Side-chain changes in a nanobody against an HMA domain-containing protein

The target was an HMA domain-containing protein from Methylobacterium.

Target sequence: MRSSGLRVATIPVEGMACLSCAASIKRAVKTIEGVSDAEVDLVRRSLRVSYPPGRTLLLDRVTTAIDGLGYKAGTPVIAP

Starting nanobody, numbered sequentially along the chain: EVQLVESGGGLVQAGGSLRLSCVASGITLGNGFLAWYRQPPGNERDWVATIVEDMTVYADSVKGRFTVSRDNAKNTLYLQMNSLEPEDTATYYCWDLNYNIWGQGTLVTVSS

In silico complex, binder last:
């Protein structure tokens, strides 16, 4: 399902190797105001975040949160 | 006015303990994403510990020695530091992710 106007970004996450790690990252990222959804891909070691357009600094907050859990966030790749 | 104020820093001998406090005003810390960082002299700011809801996470260098906690009744974040080492010498900052605000910092000096 796709809501009109939502943006999606994929963020590589180093150090995310297990289900409990993925759950912690997902839980923390969902506390960030403006995050509509967060999904983890353990195989690709990445996080997919859905957010409203116009929240230009939201991805910086997401990457900072990942870093602040002791993982390493890569450069977000924004879907077209 | 929104503000975070750290306190509790000082001079302590190696092996000693300190408890840092971070009092919030103008906002409620609640169960939000709160973290401690530190900046050693002449170096960049390093992550120390995070608390979000009931989850806590620590940098490897402080695991087993430092404990982060919060007291929502006092709107305060704490960092209990035990078994301090000279390498722990730094200015310690608290940070609130959702408001993206930092305190002014409190200096901890650990002497050998």
């Amino acid at each position: 399902m796709r809501s009109s106007g939502l943006r999606v970004a994929t963020i590589p996450v180093e150090g995310m190797a297990c289900l409990s790690c993925a759950a912690s990252i997902k839980r923390a990222v969902k506390t960030i105001e403006g995050v509509s959804d967060a999904e983890v891909d353990l195989v690709r070691r990445s996080l997919r975040v859905s957010y409203p357009p116009g929240r230009t600094l939201l991805l910086d907050r997401v990457t900072t949160a990942i870093d602040g859990l002791g993982y390493k966030a890569g450069t977000p790749v924004i879907a077209p | 006015e929104v503000q975070l104020v750290e306190s509790g820093g000082g001079l302590v001998q190696a092996g000693g303990s300190l408890r840092l406090s971070c009092v919030a005003s103008g906002i409620t810390l609640g169960n939000g994403f709160l973290a401690w960082y530190r900046q050693p002299p002449g170096n960049e700011r390093d992550w120390v510990a995070t608390i979000v809801e009931d989850m806590t996470v620590y940098a490897d260098s402080v695991k087993g020695r430092f404990t982060v906690s919060r007291d929502n009744a006092k709107n305060t974040l704490y960092l209990q530091m035990n078994s301090l080492e000279p390498e722990d010498t730094a200015t310690y900052y608290c940070w609130d992710l959702n408001y993206n605000i930092w305190g002014q910092g409190t200096l901890v000096t650990v002497s050998s």

All structures and outcomes described here were computed, and remain predictions that no measurement has verified.

1. The Val52Phe/Met55Leu/Thr56Leu/Leu97Tyr mutant's predicted affinity rose above that of the starting nanobody. In the binder's CDR2 loop, Val52 had only grazed the target, whereas Phe52 lay against Arg27 and Ala28 on a target helix. Leu55 kept methionine's contact with target Ser24, and position 56 still had no steady partner. In CDR3, Tyr97 gave up target Ile32, kept Arg61, hydrogen-bonded to its backbone and reached Thr64 and Ala65. The two rings probably covered the helices better, outweighing packing lost at binder Trp47 and Val57, though no change was tested alone. This mutant became the template, the design on which further changes were made.

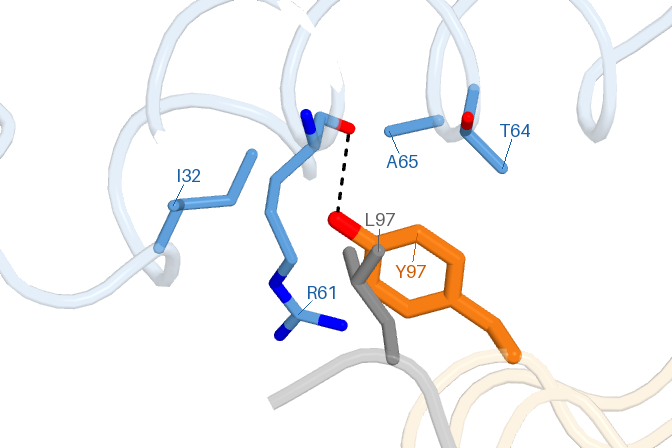
Leu97Tyr is shown beside target Ile32, Arg61, Thr64 and Ala65, with the old side chain gray, the new one orange and target residues blue. In every panel, a dashed line is a polar contact in that particular model; a bond that most other predictions lack is treated as absent in the text.

2. If I had to sum up the prediction for Thr50Glu/Leu55Asn, it would be far worse than the template. In CDR2, Thr50 had hydrogen-bonded to the backbone of target Gly68, and Leu55 had rested on target Ser24. The mutant could not be placed reliably, so its contacts were unknown. A longer, charged side chain may have fitted poorly so near the target backbone. The template stood.

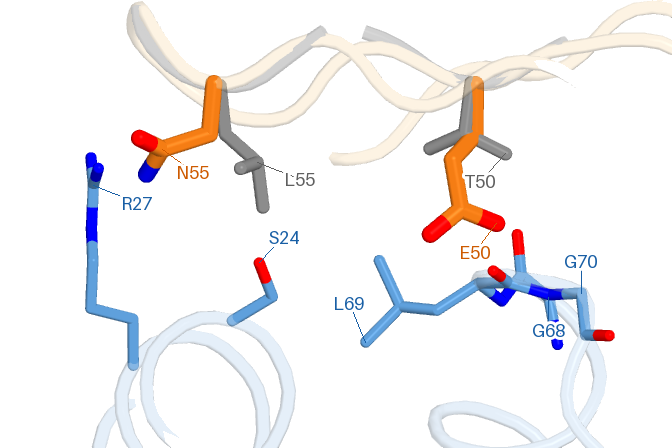
Thr50Glu/Leu55Asn is laid onto the template's pose, near target Ser24, Arg27 and Gly68.

3. Glu53Tyr/Asp54Tyr was expected to lose much of its affinity and was dropped. Both CDR2 acids had formed salt bridges with target Arg27. Tyr53 still leaned on that arginine and Tyr54 just brushed it, while binder Trp47 lost its hydrogen bond to the backbone of target Gly68. Neutral rings were apparently poor substitutes for having some negative charge beside the arginine.

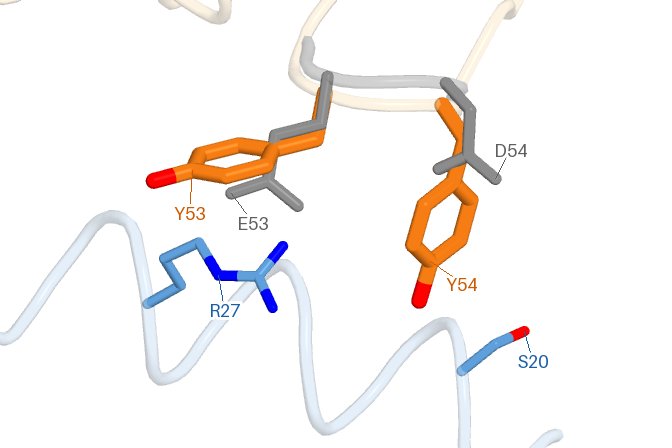
Glu53Tyr/Asp54Tyr is shown near target Ser20 and Arg27, with the old binder laid onto the new pose.

4. With Tyr97Lys/Asn98Gly, modelled binding went down sharply, and the template stayed. Binder Tyr97 had covered target Arg61, Thr64 and Ala65, while binder Asn98 had hardly reached that arginine. No dependable complex emerged for the mutant. Lysine may have brought an unwelcome positive charge toward the arginine, and glycine may have loosened CDR3.

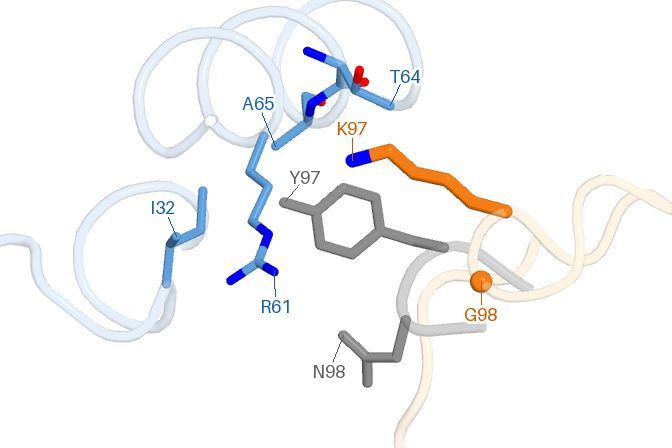
Tyr97Lys/Asn98Gly appears with target Ile32, Arg61, Thr64 and Ala65.

5. The Thr50Tyr/Phe52Val/Leu55Glu/Val57Ile mutant's computed affinity sank far below the template's, and it was discarded. The original CDR2 residues had met target Gly68, Arg27, Ala28, Ser24 and, faintly, Leu69. With the new binding position uncertain, crowding at binder position 50 and loss of the ring at 52 were plausible causes that could not be separated.

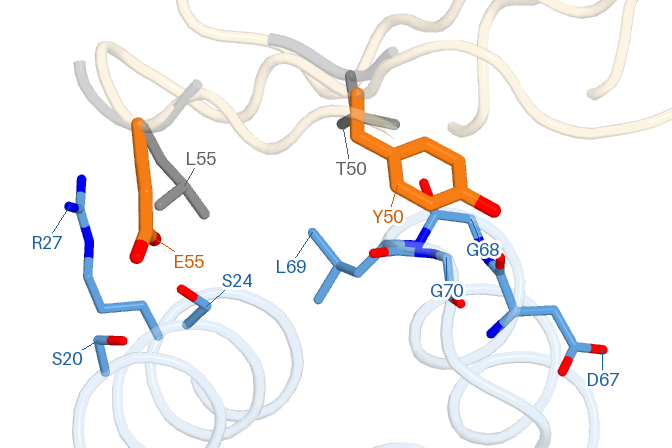
Thr50Tyr and Leu55Glu are laid onto the template's pose, near target Ser24, Arg27, Asp67 and Gly68.

6. In a word, the prediction for Asp54Asn/Trp95Phe was better. Binder Asp54 had paired with target Arg27, and Trp95 in CDR3 had touched target Thr64, yet neither replacement held a steady contact. Elsewhere, binder Trp47 and Thr50 settled against target Gly68, and binder Glu53 against target Arg27. Binder Phe33 let go of target Gly68, and Trp47 of target Leu69 and Gly70. The nanobody may have seated itself more favorably, but the contacts did not clearly explain the gain. This became the template.

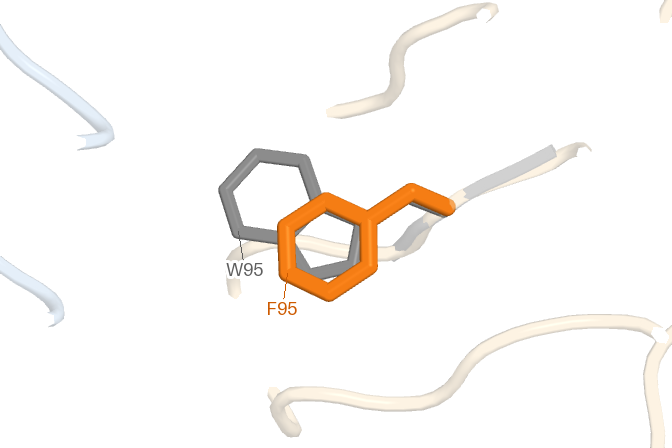
Trp95Phe is shown with the old binder laid onto the new pose and no target residue close enough to draw.

7. Phe95Trp/Asn98Lys was predicted to lose affinity and was not kept. The restored tryptophan reached target Thr64 and Gly68. In this template, binder Asn98 had hydrogen-bonded to target Thr31, Glu33 and Arg61, and Lys98 kept only the last bond. Binder Tyr99 and Asn100 also parted from target Glu33 and Arg61, respectively. Despite some new contacts elsewhere, the larger ring may have shifted CDR3 away from its partners.

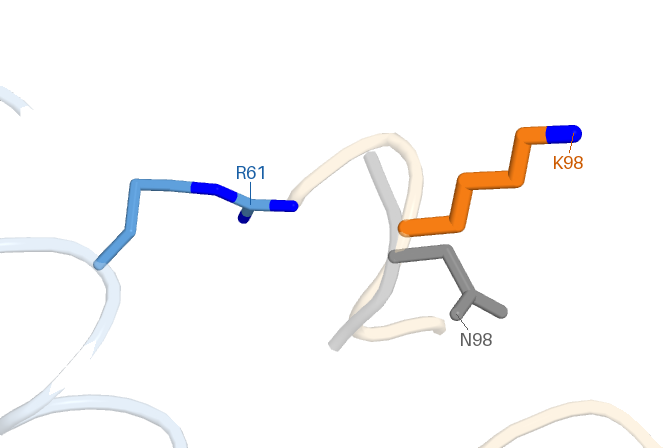
Asn98Lys is shown beside target Arg61, with the old binder laid onto the new pose.

8. For Phe52Leu/Tyr99Asn, computed binding went down steeply, leaving the template in place. Binder Phe52 had spanned target Arg27, Ala28 and Thr31, but leucine reached only Ala28. Binder Asn99 lost tyrosine's contact with target Glu33, and neighboring Asn98 lost its backbone hydrogen bond to the same residue. Both smaller side chains probably left useful surface uncovered.

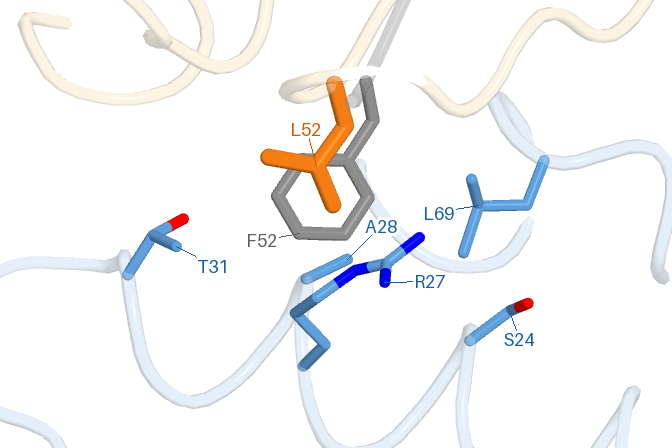
Phe52Leu appears with target Ser24, Arg27, Ala28, Thr31 and Leu69.

9. The Phe52Val/Val57Leu mutant's predicted affinity fell far below the template's, and it was set aside. It lacked the ring that had lain across target Arg27, Ala28 and Thr31, and carried a longer side chain where Val57 had met target Leu69. No convincing arrangement was found. Valine was probably too short to replace the ring, though Leu57 may have contributed.

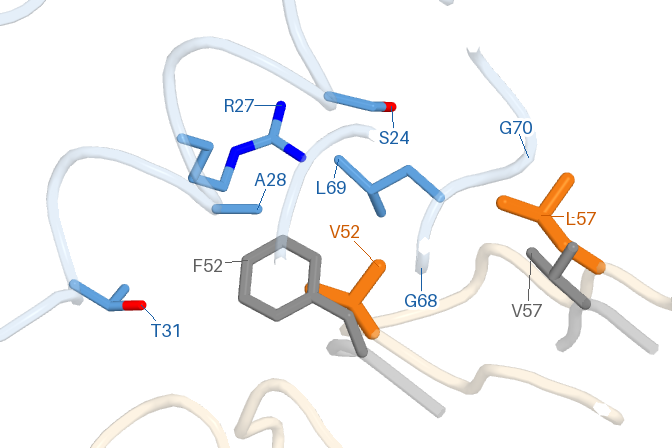
Phe52Val/Val57Leu is shown near target Arg27, Ala28, Thr31 and Leu69.

10. My one word for the modelled result of Asn54Asp/Asn98Lys would be better. The restored Asp54 found no steady partner, so its earlier salt bridge did not return. Binder Lys98 traded asparagine's hydrogen bonds to target Thr31 for packing against it, while its backbone still bonded to target Glu33 and Arg61. The backbone of binder Tyr97 gained a bond to that arginine too. Lysine's long hydrocarbon stem may have suited the threonine, and its success here cast suspicion on Trp95 in mutant 7. Both changes entered the template.

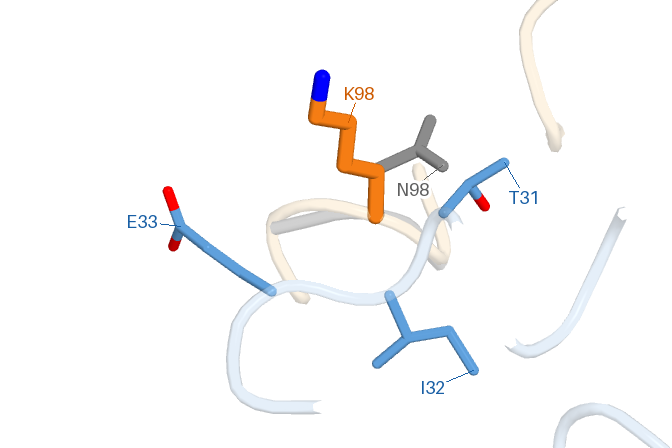
Asn98Lys appears beside target Thr31, Ile32 and Glu33.

11. Phe33Leu/Tyr97His was expected to lose affinity, so the template held. In CDR1, Leu33 touched target Ala28, Ala65 and Leu69, just as phenylalanine had, and binder His97 kept all of tyrosine's partners. Only the packing of binder Lys98 against target Thr31 disappeared. The contacts therefore explained little, although smaller side chains might have filled the same spaces less snugly.

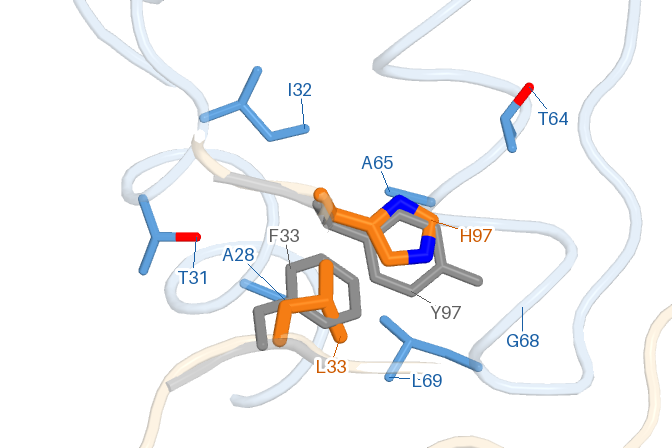
Phe33Leu/Tyr97His is shown with target Ala28, Thr64, Ala65 and Leu69.

12. With Phe52Tyr/Glu53Asn, predicted binding went down heavily, and neither change was kept. Binder Tyr52 held target Arg27 and Ala28 but missed Thr31. Binder Asn53 lost both the salt bridge and the packing with target Arg27, and binder Tyr99 left target Glu33. Removing the charge was a likely cost, as in mutant 3, and the added hydroxyl may also have fitted badly.

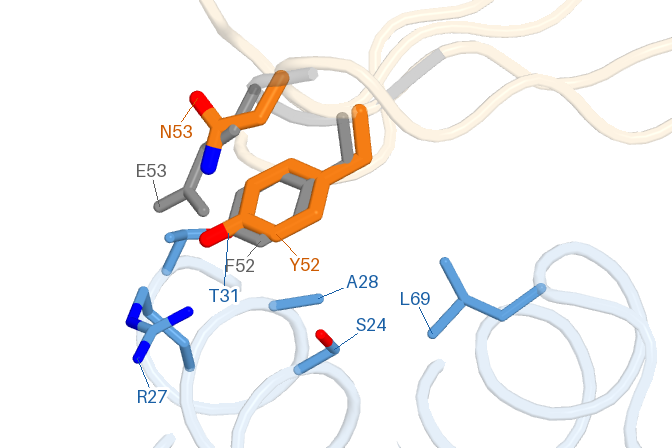
Phe52Tyr/Glu53Asn appears near target Arg27, Ala28 and Thr31.

13. The Phe52Ile/Val57Met mutant's modelled affinity sank far below that of the template, which was retained. The old residues had covered target Arg27, Ala28, Thr31 and Leu69, but the new ones could not be located with confidence. Both were still hydrophobic, which suggested, as mutant 9 had, that shape mattered at one or both positions.

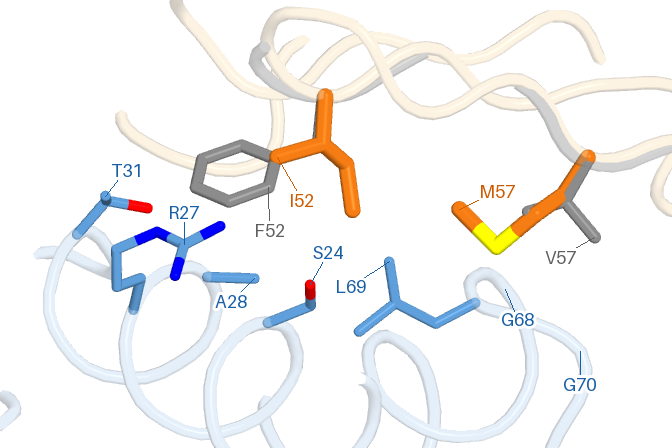
Phe52Ile/Val57Met is laid onto the template's pose, near target Arg27, Ala28, Thr31 and Leu69.

14. Summed up briefly, Phe33Leu/Phe52Gly/Tyr97Ser/Tyr99Asn was predicted to be far worse, and it went no further. It stripped aromatic rings from all three binding loops, where they had covered target residues including Ala28, Glu33, Ala65 and Leu69. No trustworthy complex resulted, probably because too little packing surface remained.

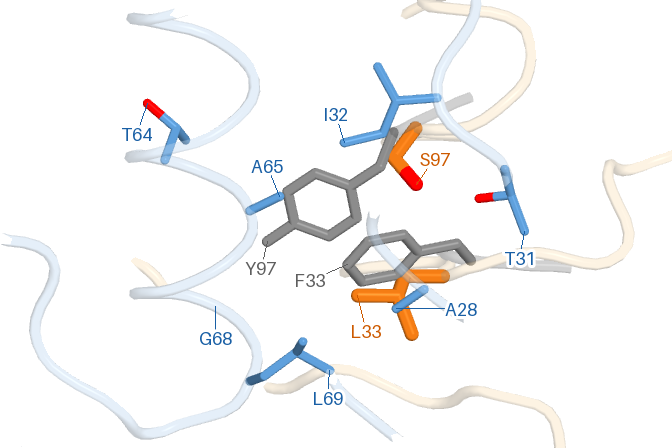
Phe33Leu and Tyr97Ser are laid onto the template's pose, near target Ala28, Thr64, Ala65 and Leu69.

15. Leu55Gly/Tyr99Ser was computed to lose a great deal of affinity and was rejected. Binder Leu55 had only skimmed target Ser24 and Leu69, while binder Tyr99 had rested on target Glu33. The mutant's placement was unresolved. Those modest contacts hardly explained so large a drop, but glycine may have made CDR2 too flexible while serine removed support from CDR3.

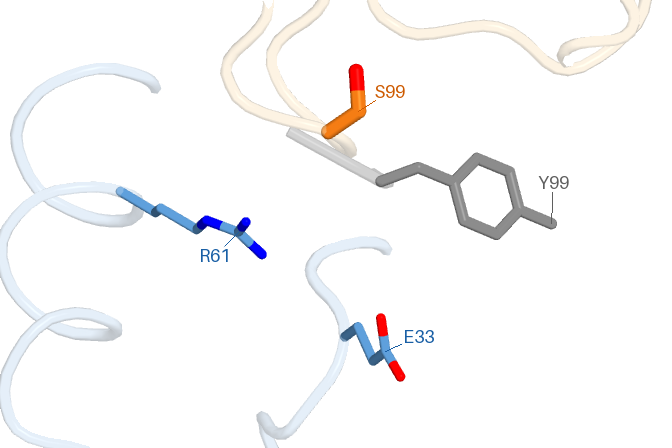
Tyr99Ser is shown beside target Glu33 and Arg61.

16. For Phe52Val/Tyr97Leu, predicted binding went down sharply, and the template remained. Both positions had reverted to their starting residues. Binder Leu97 kept tyrosine's contacts and added packing against target Ile32 and Arg61, but binder Val52 scarcely reached target Arg27, Ala28 and Thr31. Binder Thr50, Glu53 and Lys98 also lost packing, while Phe33 and Trp47 gained some. The missing ring at 52 seemed the likelier cause, though it was not isolated.

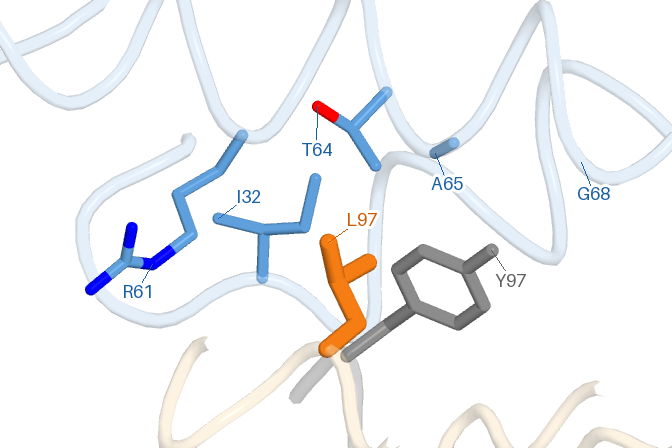
Tyr97Leu appears with target Ile32, Arg61, Thr64, Ala65 and Gly68.

The best design overall was mutant 10, which carried Val52Phe/Met55Leu/Thr56Leu/Trp95Phe/Leu97Tyr/Asn98Lys relative to the start. It was predicted to bind far better than the starting nanobody, with a confidently modelled interface.

Final sequence: EVQLVESGGGLVQAGGSLRLSCVASGITLGNGFLAWYRQPPGNERDWVATIFEDLLVYADSVKGRFTVSRDNAKNTLYLQMNSLEPEDTATYYCFDYKYNIWGQGTLVTVSS

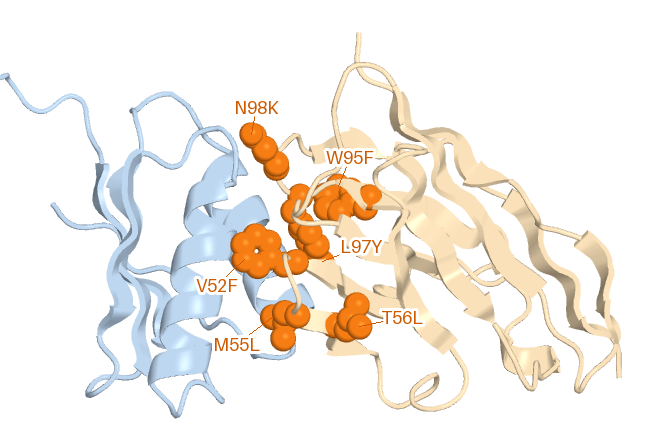
The whole final complex is shown with the target pale blue, the binder pale orange and the side chains that differ from the start as orange spheres.

So what did this target want? The predictions favored aromatic rings laid over the small residues of its helices: binder Phe52 across target Ala28 and nearby Arg27 and Thr31, binder Phe33 on target Ala28, Ala65 and Leu69, and binder Tyr97 on target Thr64 and Ala65. They also favored an acid at binder position 53 to pair with target Arg27, whereas a second salt bridge from position 54 was dispensable.

Around that core, the binder's small Thr50 hydrogen-bonded to the backbone of target Gly68, with framework Trp47 alongside and binder Val57 against target Leu69. In CDR3, the favored arrangement used backbone hydrogen bonds to target Glu33 and Arg61, with Lys98, Tyr99 and Asn100 resting on target Thr31, Glu33 and Arg61, respectively, and phenylalanine rather than tryptophan at binder position 95.

The predictions argued against replacing binder Phe52, even with tyrosine or another hydrophobic residue, and against neutralizing Glu53 or shrinking the rings at 33, 97 and 99. They also disfavored bulky or charged residues at binder position 50, and polar residues or glycine at 55. Because every mutant combined changes, each of these preferences remained an inference.